Nanobody variants against endoribonuclease YbeY

Target, bacterial endoribonuclease YbeY: MEVTVQDRQKRQRISPRDVRRMAERILGALGLQDRELSVLLVDDDEIRELNRRYLGRDRPTNVIAFPMEGPHPRPLGDVVISTETAEREAEEGGISLKEEVALLLAHGILHLLGYDHERGPEEARRMEEEEERLVKVALSP

Starting nanobody, numbered sequentially: QLQLVESGGGLVQAGGSMRLSCAASRNIKLETLGWHRQAPGKQRELVAKIVGGRPDYADSVKGRFTISRDNTKNTVYLQMNSLKVEDTAVYYCAAHYRWSPYPYWGQGTQVTVSS

Predicted complex (target, then binder):
């Protein structure tokens, strides 16, 4: 597996190596050892621009998933995380920034695999259960 | 699937105290937890919620009720003090997973406050 992490923000302290390790553990737990992933760490300004340009939504968000298209893509796609929004949500939720980023990684990767929590309660519950499992794996010592 | 089971309800005199518990079937650290109530003939209303460690209360119960959580026991509590007849309702535990539009509900526990 190959995980690329690009840290394009300067405001939050988070280790790109820790993010890469967490993403690798998530992919491993999903049996995706032969796949590739790109993770971008950005600020609110950059994720707002990506959201506006590619999704038609002029607002910040915590995570965006861009699936790779094509018949047999080796890359899953991109997961873009605003560390600025992540820090605010972590404080609100009473968890660490690292725990929040682990959750956003799991959420984004599951979206790249086609999970959608808005397609009914059964799919939402399956996605939720997987996210909680994957977060535990990502945060393992 | 997350299951929520309330306990601790019953009959209590006005001015009294009661503590409700809600046991979750799995880890609830990442959930927003709350208590709602439904009095006879009324709509279900939020009583208290807790996000992480930060509680928030309906005005009608502020200063009298305390929500708390114990993640090691997968349990959320509602301590109800200075109870009034108006607090008579079925009390429901709720958990809301961050991304999901589908909250989990318990079966409810009856609280009856007599004068």
């Amino acid at each position: 597996m190959e995980v690329t992490v690009q840290d394009r923000q300067k405001r939050q302290r988070i280790s790109p190596r820790d993010v890469r390790r967490m993403a690798e553990r998530i992919l491993g737990a999903l049996g995706l050892q032969d796949r590739e992933l790109s993770v971008l760490l950005v600020d609110d300004d950059e994720i707002r621009e990506l959201n506006r340009r590619y999704l038609g939504r002029d607002r910040p968000t915590n995570v965006i998933a861009f699936p790779m298209e094509g018949p047999h893509p080796r890359p899953l796609g991109d997961v873009v995380i605003s560390t600025e929004t992540a820090e605010r949500e972590a404080e609100e939720g009473g968890i660490s920034l690292k725990e929040e980023v682990a959750l956003l990684l799991a959420h984004g990767i599951l979206h790249l695999l086609g999970y959608d929590h808005e397609r009914g309660p059964e799919e939402a519950r399956r996605m939720e259960e997987e996210e909680e499992r994957l977060v535990k794996v990502a945060l393992s010592p | 699937q997350l299951q929520l089971v309330e306990s601790g309800g019953g009959l209590v005199q006005a001015g009294g105290s009661m503590r409700l518990s809600c046991a979750a079937s799995r880890n609830i650290k990442l959930e927003t937890l709350g208590w709602h109530r439904q009095a006879p003939g009324k709509q279900r209303e939020l009583v208290a919620k807790i996000v992480g460690g930060r509680p928030d209360y309906a005005d009608s119960v502020k200063g009298r009720f305390t929500i708390s959580r114990d993640n090691t026991k997968n349990t959320v509590y509602l301590q109800m003090n200075s109870l009034k007849v108006e607090d008579t309702a079925v009390y429901y535990c709720a958990a809301h997973y961050r991304w999901s539009p589908y909250p989990y509900w318990g079966q409810g526990t009856q609280v009856t406050v007599s004068s």

All structures and binding effects described here are computed predictions, not experimental findings.

1. The first candidate combines Tyr97→Gly and Trp99→Leu in the nanobody's CDR3 loop. Tyr97 lies against target Glu128 and hydrogen-bonds to Glu131, while Trp99 contacts target Leu103, Leu104, His107, His117 and Glu131. Under these mutations, predicted affinity moves downward, and the starting sequence remains the working design. No reliable pose emerges; the loss of aromatic surface is a plausible cause.

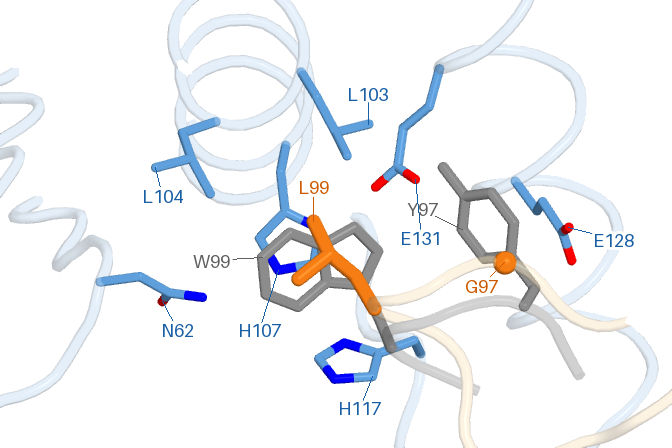
Trp99→Leu and Tyr97→Gly near target Leu103, His107 and Glu131, with old side chains gray, new ones orange and target residues blue. The close-ups each come from a single predicted structure, whose polar contacts are dashed; only those that persist from model to model count as bonds in the text.

2. Arg26→Tyr and Glu31→Met alter CDR1, where Arg26 forms salt bridges with target Glu128 and Glu132, and binder Glu31 sits near those same acids. Swapped into the working design, the pair leaves predicted binding about the same and is not kept. Tyr26 rests on target Glu132, and Met31 finds no lasting contact. Relief of repulsion may offset the lost salt bridges.

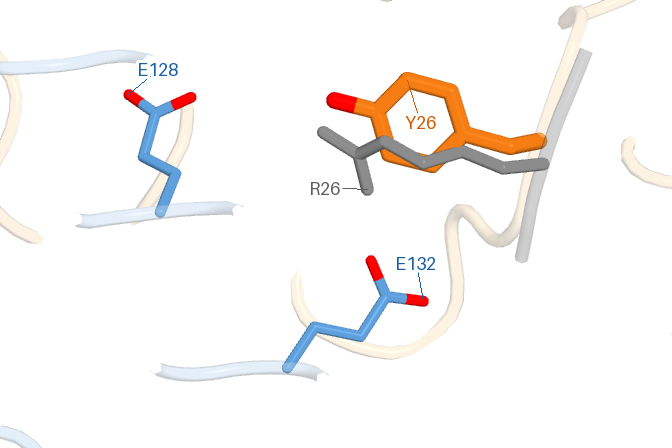
Arg26→Tyr beside target Glu128 and Glu132.

3. Arg26→His is paired with Arg98→Phe. Arg26 bridges to target Glu128 and Glu132; Arg98, in CDR3, bridges to target Glu89 and Glu100 and touches Leu103. Predicted binding worsens. The candidate cannot be placed with confidence, but removing positive charge from such an acidic interface is probably costly.

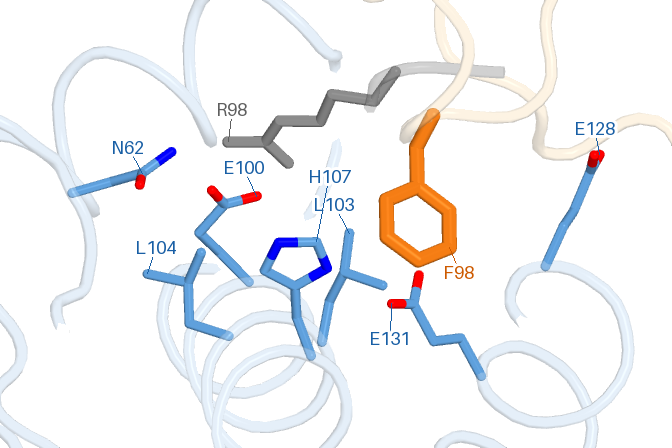
Arg98→Phe overlaid on the earlier pose, near target Glu100, Leu103 and Leu104.

4. Val51→Leu in CDR2 accompanies Tyr97→Gly. Val51 grazes target Glu92 and Gly93, and Tyr97 contacts target Glu128 and Glu131. After these mutations, the nanobody is expected to bind about as before, and neither is retained. Leu51 and Gly97 only brush the target, while binder Tyr102 gains a hydrogen bond to the backbone of target Glu118. The ring at 97 seems dispensable here, perhaps because other contacts compensate.

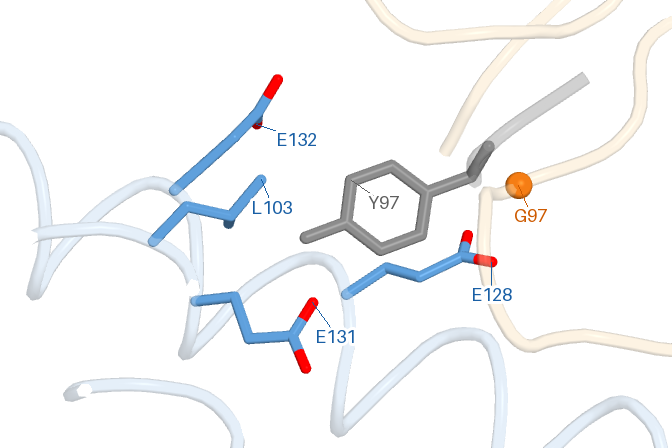
Tyr97→Gly near target Glu128 and Glu131.

5. Leu30→Phe in CDR1 comes with Ser100→Asn in CDR3. Leu30 rests on target Leu103, and Ser100 scarcely reaches target Ala124. Versus the working design, this candidate is predicted to be much the stronger binder, and it takes over. Phe30 spans target Ile95, Leu103 and Val135, while Asn100 meets target Ala124 and hydrogen-bonds to Glu128. Fuller coverage of the hydrophobic patch and the added polar contact may both contribute.

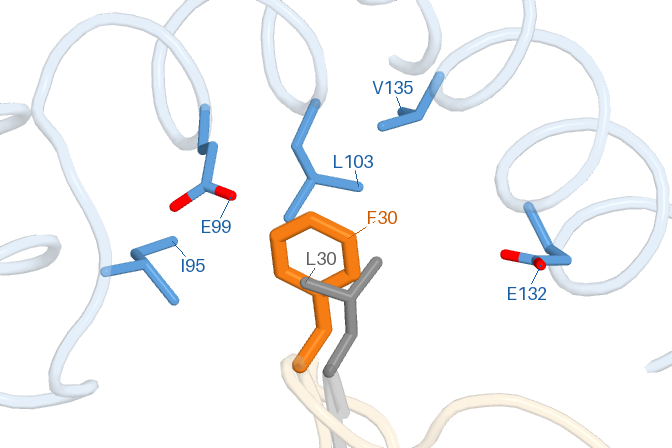
Leu30→Phe among target Ile95, Leu103 and Val135.

6. Phe30→Lys and Arg98→Tyr replace the ring on that patch and the arginine paired with target Glu89 and Glu100. Under these mutations, modelled affinity falls steeply. No dependable pose is found. Lysine's charge probably suits the nonpolar patch poorly, and neutral tyrosine cannot form salt bridges.

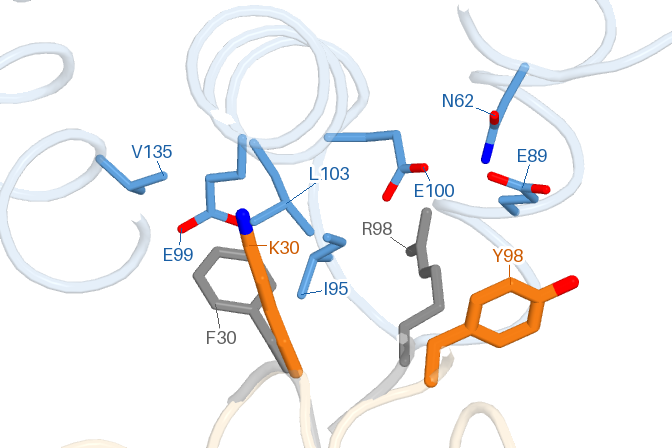
Arg98→Tyr and Phe30→Lys overlaid on the earlier pose, near target Glu89, Ile95, Glu100 and Val135.

7. Trp99→Glu and Asn100→Met change neighbors in CDR3. Trp99 lies among the target's leucines and histidines, and Asn100 hydrogen-bonds to target Glu128. Introduced into the working design, they severely impair predicted binding. The pose is uncertain, but the pair plausibly sacrifices packing and a hydrogen bond while bringing negative charge toward target Glu131.

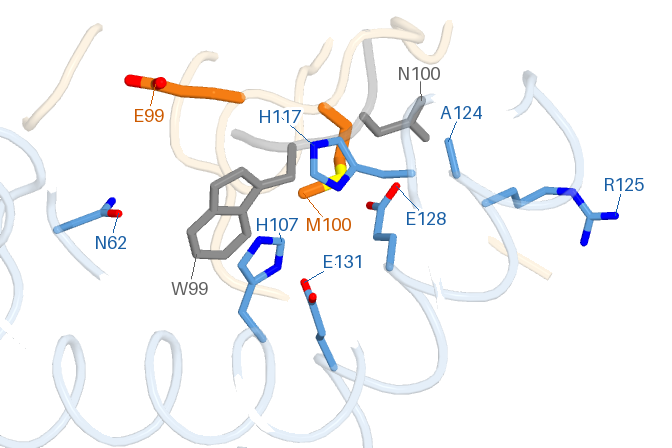
Trp99→Glu and Asn100→Met overlaid on the earlier pose, near target His107, His117, Glu128 and Glu131.

8. Tyr97→Gly and Trp99→Leu return, now alongside binder Phe30 and Asn100. Tyr97 still contacts target Glu128 and Glu131, and Trp99 the surface around target His107. Computed binding worsens. Gly97 hydrogen-bonds to target Glu128 through its backbone, but Leu99 reaches only target Leu103 and His107. Given candidate 4, the smaller side chain at 99 is the likelier cause, though it is not tested alone.

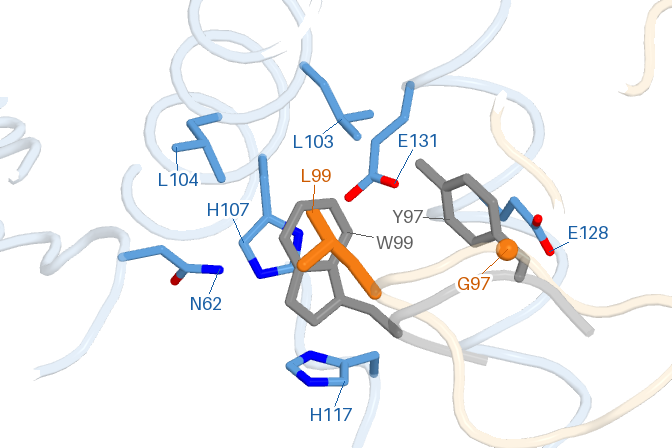
Trp99→Leu and Tyr97→Gly near target Leu103, His107, His117 and Glu128.

9. Pro101→Leu and Tyr102→Arg lie further along CDR3. Pro101 skims target His117 and Ala124, while Tyr102 covers target Gly120, Pro121 and Ala124. After these mutations, the nanobody is expected to bind far more loosely. No trustworthy pose is available to explain this; proline may shape the loop, and a flat ring may fit these small residues better than arginine does.

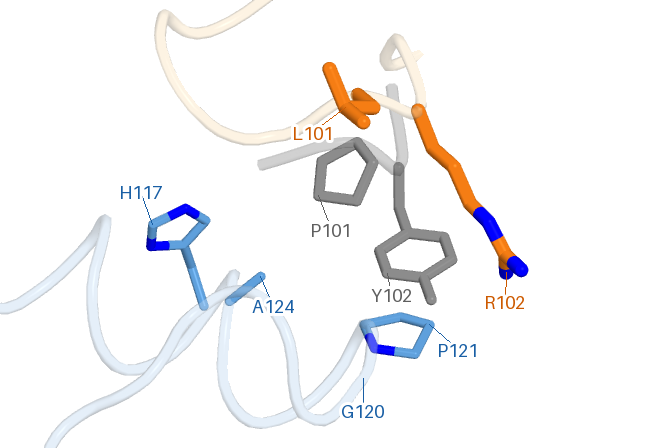
Tyr102→Arg and Pro101→Leu near target His117, Gly120, Pro121 and Ala124.

10. Lys29→Leu in CDR1 is combined with Tyr104→Arg in CDR3. Lys29 touches target Ile95 and pairs with Glu99; Tyr104 hydrogen-bonds to target Glu128. This candidate is predicted to be the stronger binder and becomes the working design. Leu29 keeps only the Ile95 contact, while Arg104 forms salt bridges with target Glu128 and Glu129. These attractions apparently outweigh both the lost bridge and the nearby like charge of target Arg125.

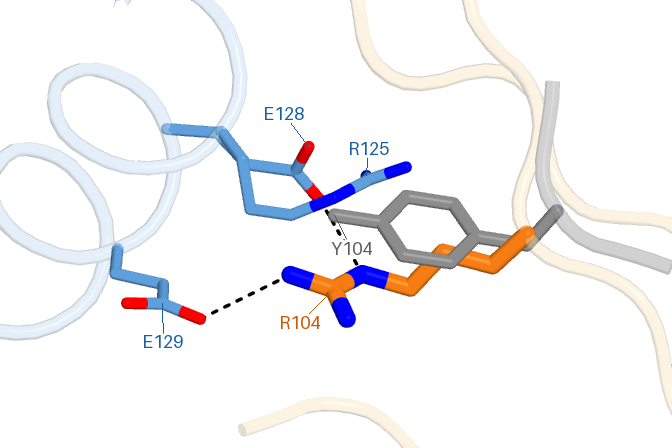
Tyr104→Arg beside target Arg125, Glu128 and Glu129.

11. Leu29→Tyr and Phe30→Tyr change CDR1 residues that share target Ile95, with Phe30 also touching target Glu99, Leu103 and Val135. Under this pair, predicted affinity drops sharply. Tyr29 hydrogen-bonds to target Glu99, but Tyr30 loses Glu99 and Leu103, and binder Arg104 loses its bridge to target Glu129. The hydrophobic patch may accommodate a hydroxyl poorly, or the adjacent rings may crowd the loop.

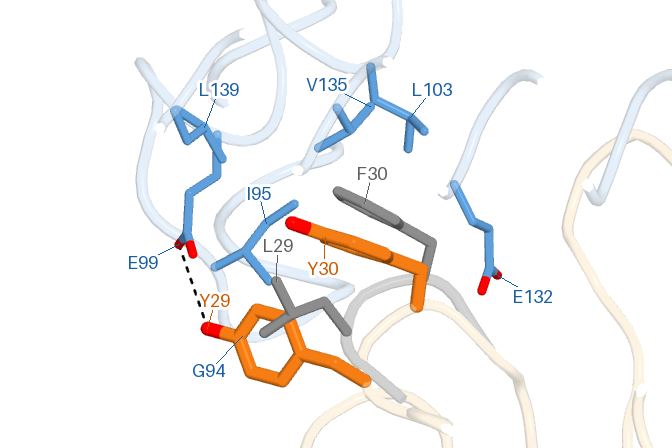
Phe30→Tyr and Leu29→Tyr near target Ile95, Glu99, Leu103 and Val135.

12. Arg98→Ser and Tyr102→His replace the arginine bridging to target Glu89 and Glu100 and the ring over target Gly120 and Pro121. Swapped into the working design, they greatly weaken modelled binding. No convincing pose results. Serine has neither arginine's reach nor its charge, which fits candidates 3 and 6, although the histidine may share responsibility.

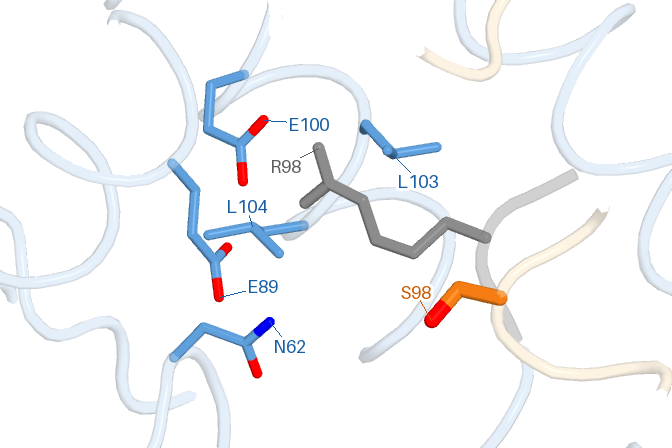
Arg98→Ser overlaid on the earlier pose, near target Glu89, Glu100 and Leu103.

13. Trp99→Gln comes with Arg104→Trp. Trp99 occupies the target's leucine and histidine surface, and Arg104 pairs with target Glu128 and Glu129. Predicted binding worsens greatly. Gln99 retains only target His107, to which it hydrogen-bonds; Trp104 lies against target Arg125 and hydrogen-bonds to Glu128. These bonds seem a poor exchange for broad packing and salt bridges.

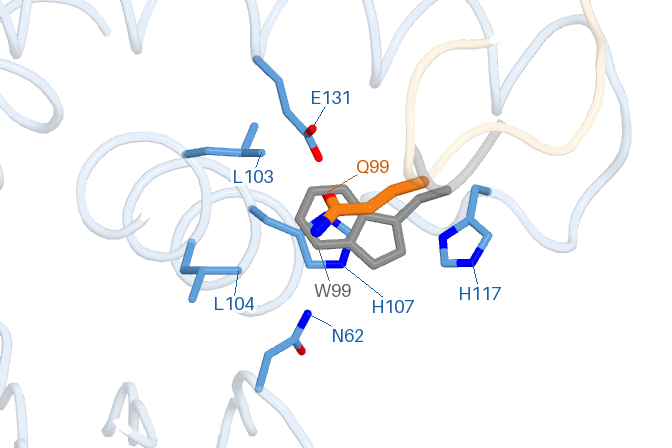
Trp99→Gln near target Leu103, Leu104, His107 and His117.

14. Leu29→Lys and Glu31→Lys add positive charge to CDR1, where Leu29 touches target Ile95 and Glu31 sits near target Glu128. After these mutations, the nanobody is expected to bind more tightly, and both enter the working design. Lys29 regains its salt bridge to target Glu99, and Lys31 pairs with target Glu128 in place of binder Arg26. The restored bridge and the switch from repulsion to attraction may both help.

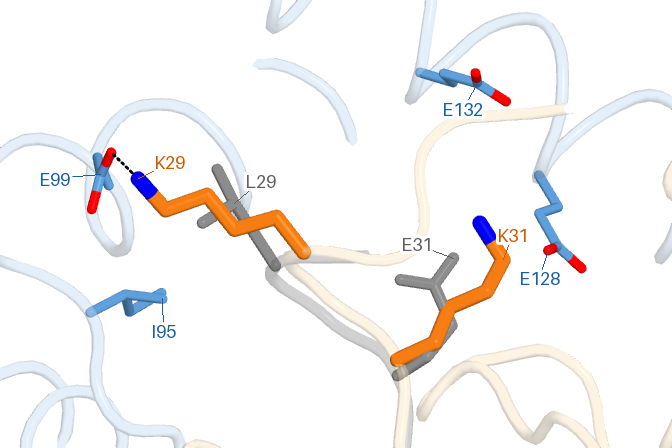
Leu29→Lys and Glu31→Lys near target Ile95, Glu99 and Glu128.

15. Arg54→Lys in CDR2 accompanies Tyr97→Pro. Arg54 lightly touches target Glu91 and Glu92, and Tyr97 contacts target Glu128 and Glu131. Versus the working design, this candidate is predicted to be much the weaker binder. Lys54 has no stable contact, Pro97 loses the hydrogen bond to target Glu131, and binder Lys31 loses its salt bridge. Since candidate 4 tolerates glycine at 97, proline's backbone constraint may matter more than the missing tyrosine.

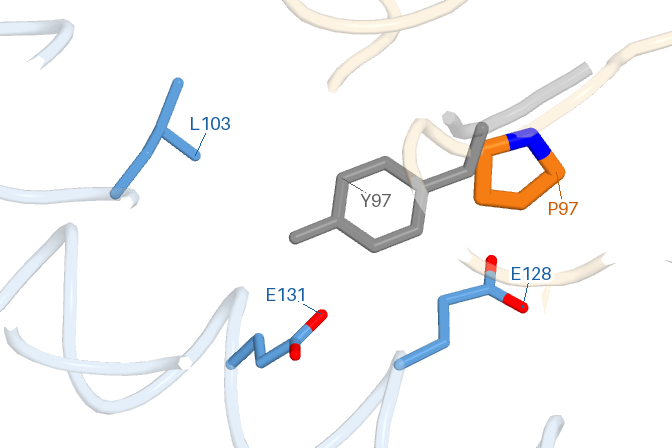
Tyr97→Pro near target Leu103, Glu128 and Glu131.

16. Trp99→Leu and Asn100→Ser shorten the side chains that contact target Leu103, Leu104, His107 and His117, and target Ala124 and Glu128, respectively. Under these mutations, computed affinity moves far downward. Leu99 no longer reaches target His117, and Ser100 lacks the hydrogen bond to target Glu128. New packing by neighboring CDR3 residues apparently cannot compensate.

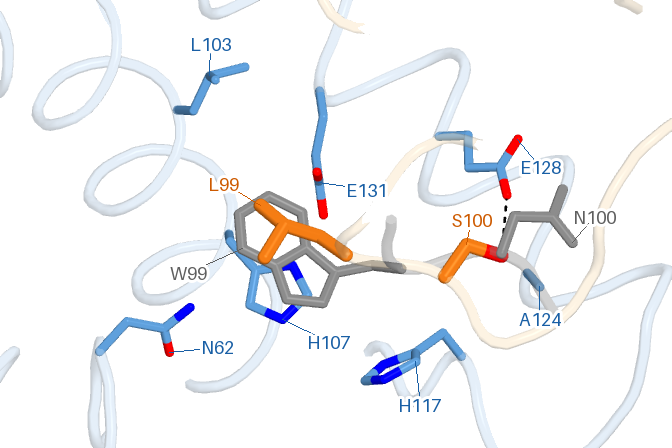
Trp99→Leu and Asn100→Ser near target His107, His117, Ala124 and Glu128.

The best design overall is candidate 14, which differs from the start by Leu30→Phe, Glu31→Lys, Ser100→Asn and Tyr104→Arg. It is predicted to bind far better than the starting nanobody, and its interface is modelled with confidence.

Final sequence: QLQLVESGGGLVQAGGSMRLSCAASRNIKFKTLGWHRQAPGKQRELVAKIVGGRPDYADSVKGRFTISRDNTKNTVYLQMNSLKVEDTAVYYCAAHYRWNPYPRWGQGTQVTVSS

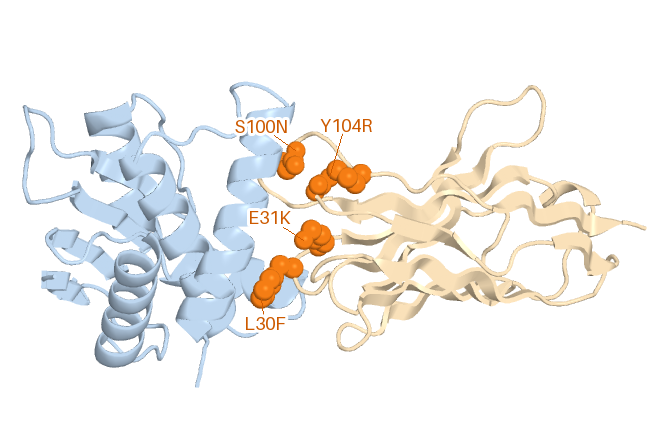
The final complex, with the target pale blue, the nanobody pale orange and side chains that differ from the start as orange spheres.

Against YbeY, the predictions favor an interface carried by CDR1 and CDR3, with aromatic side chains on the target's less polar surfaces. Binder Phe30 covers target Ile95, Leu103 and Val135; Trp99 spans target Leu103, Leu104, His107 and His117; and Tyr102 lies over target Gly120, Pro121 and Ala124.

Around these rings, they favor positive charges and hydrogen-bond donors facing the target's helical glutamates. Binder Arg26 meets target Glu132, Lys29 meets Glu99, Arg98 meets Glu89 and Glu100, and binder Lys31, Asn100 and Arg104 converge on Glu128.

They disfavor polar groups at binder position 30, neutral residues at 98, smaller side chains at 99, proline at 97 and joint replacement of Pro101 and Tyr102. Because the mutations come in pairs, each preference for a single position remains an inference.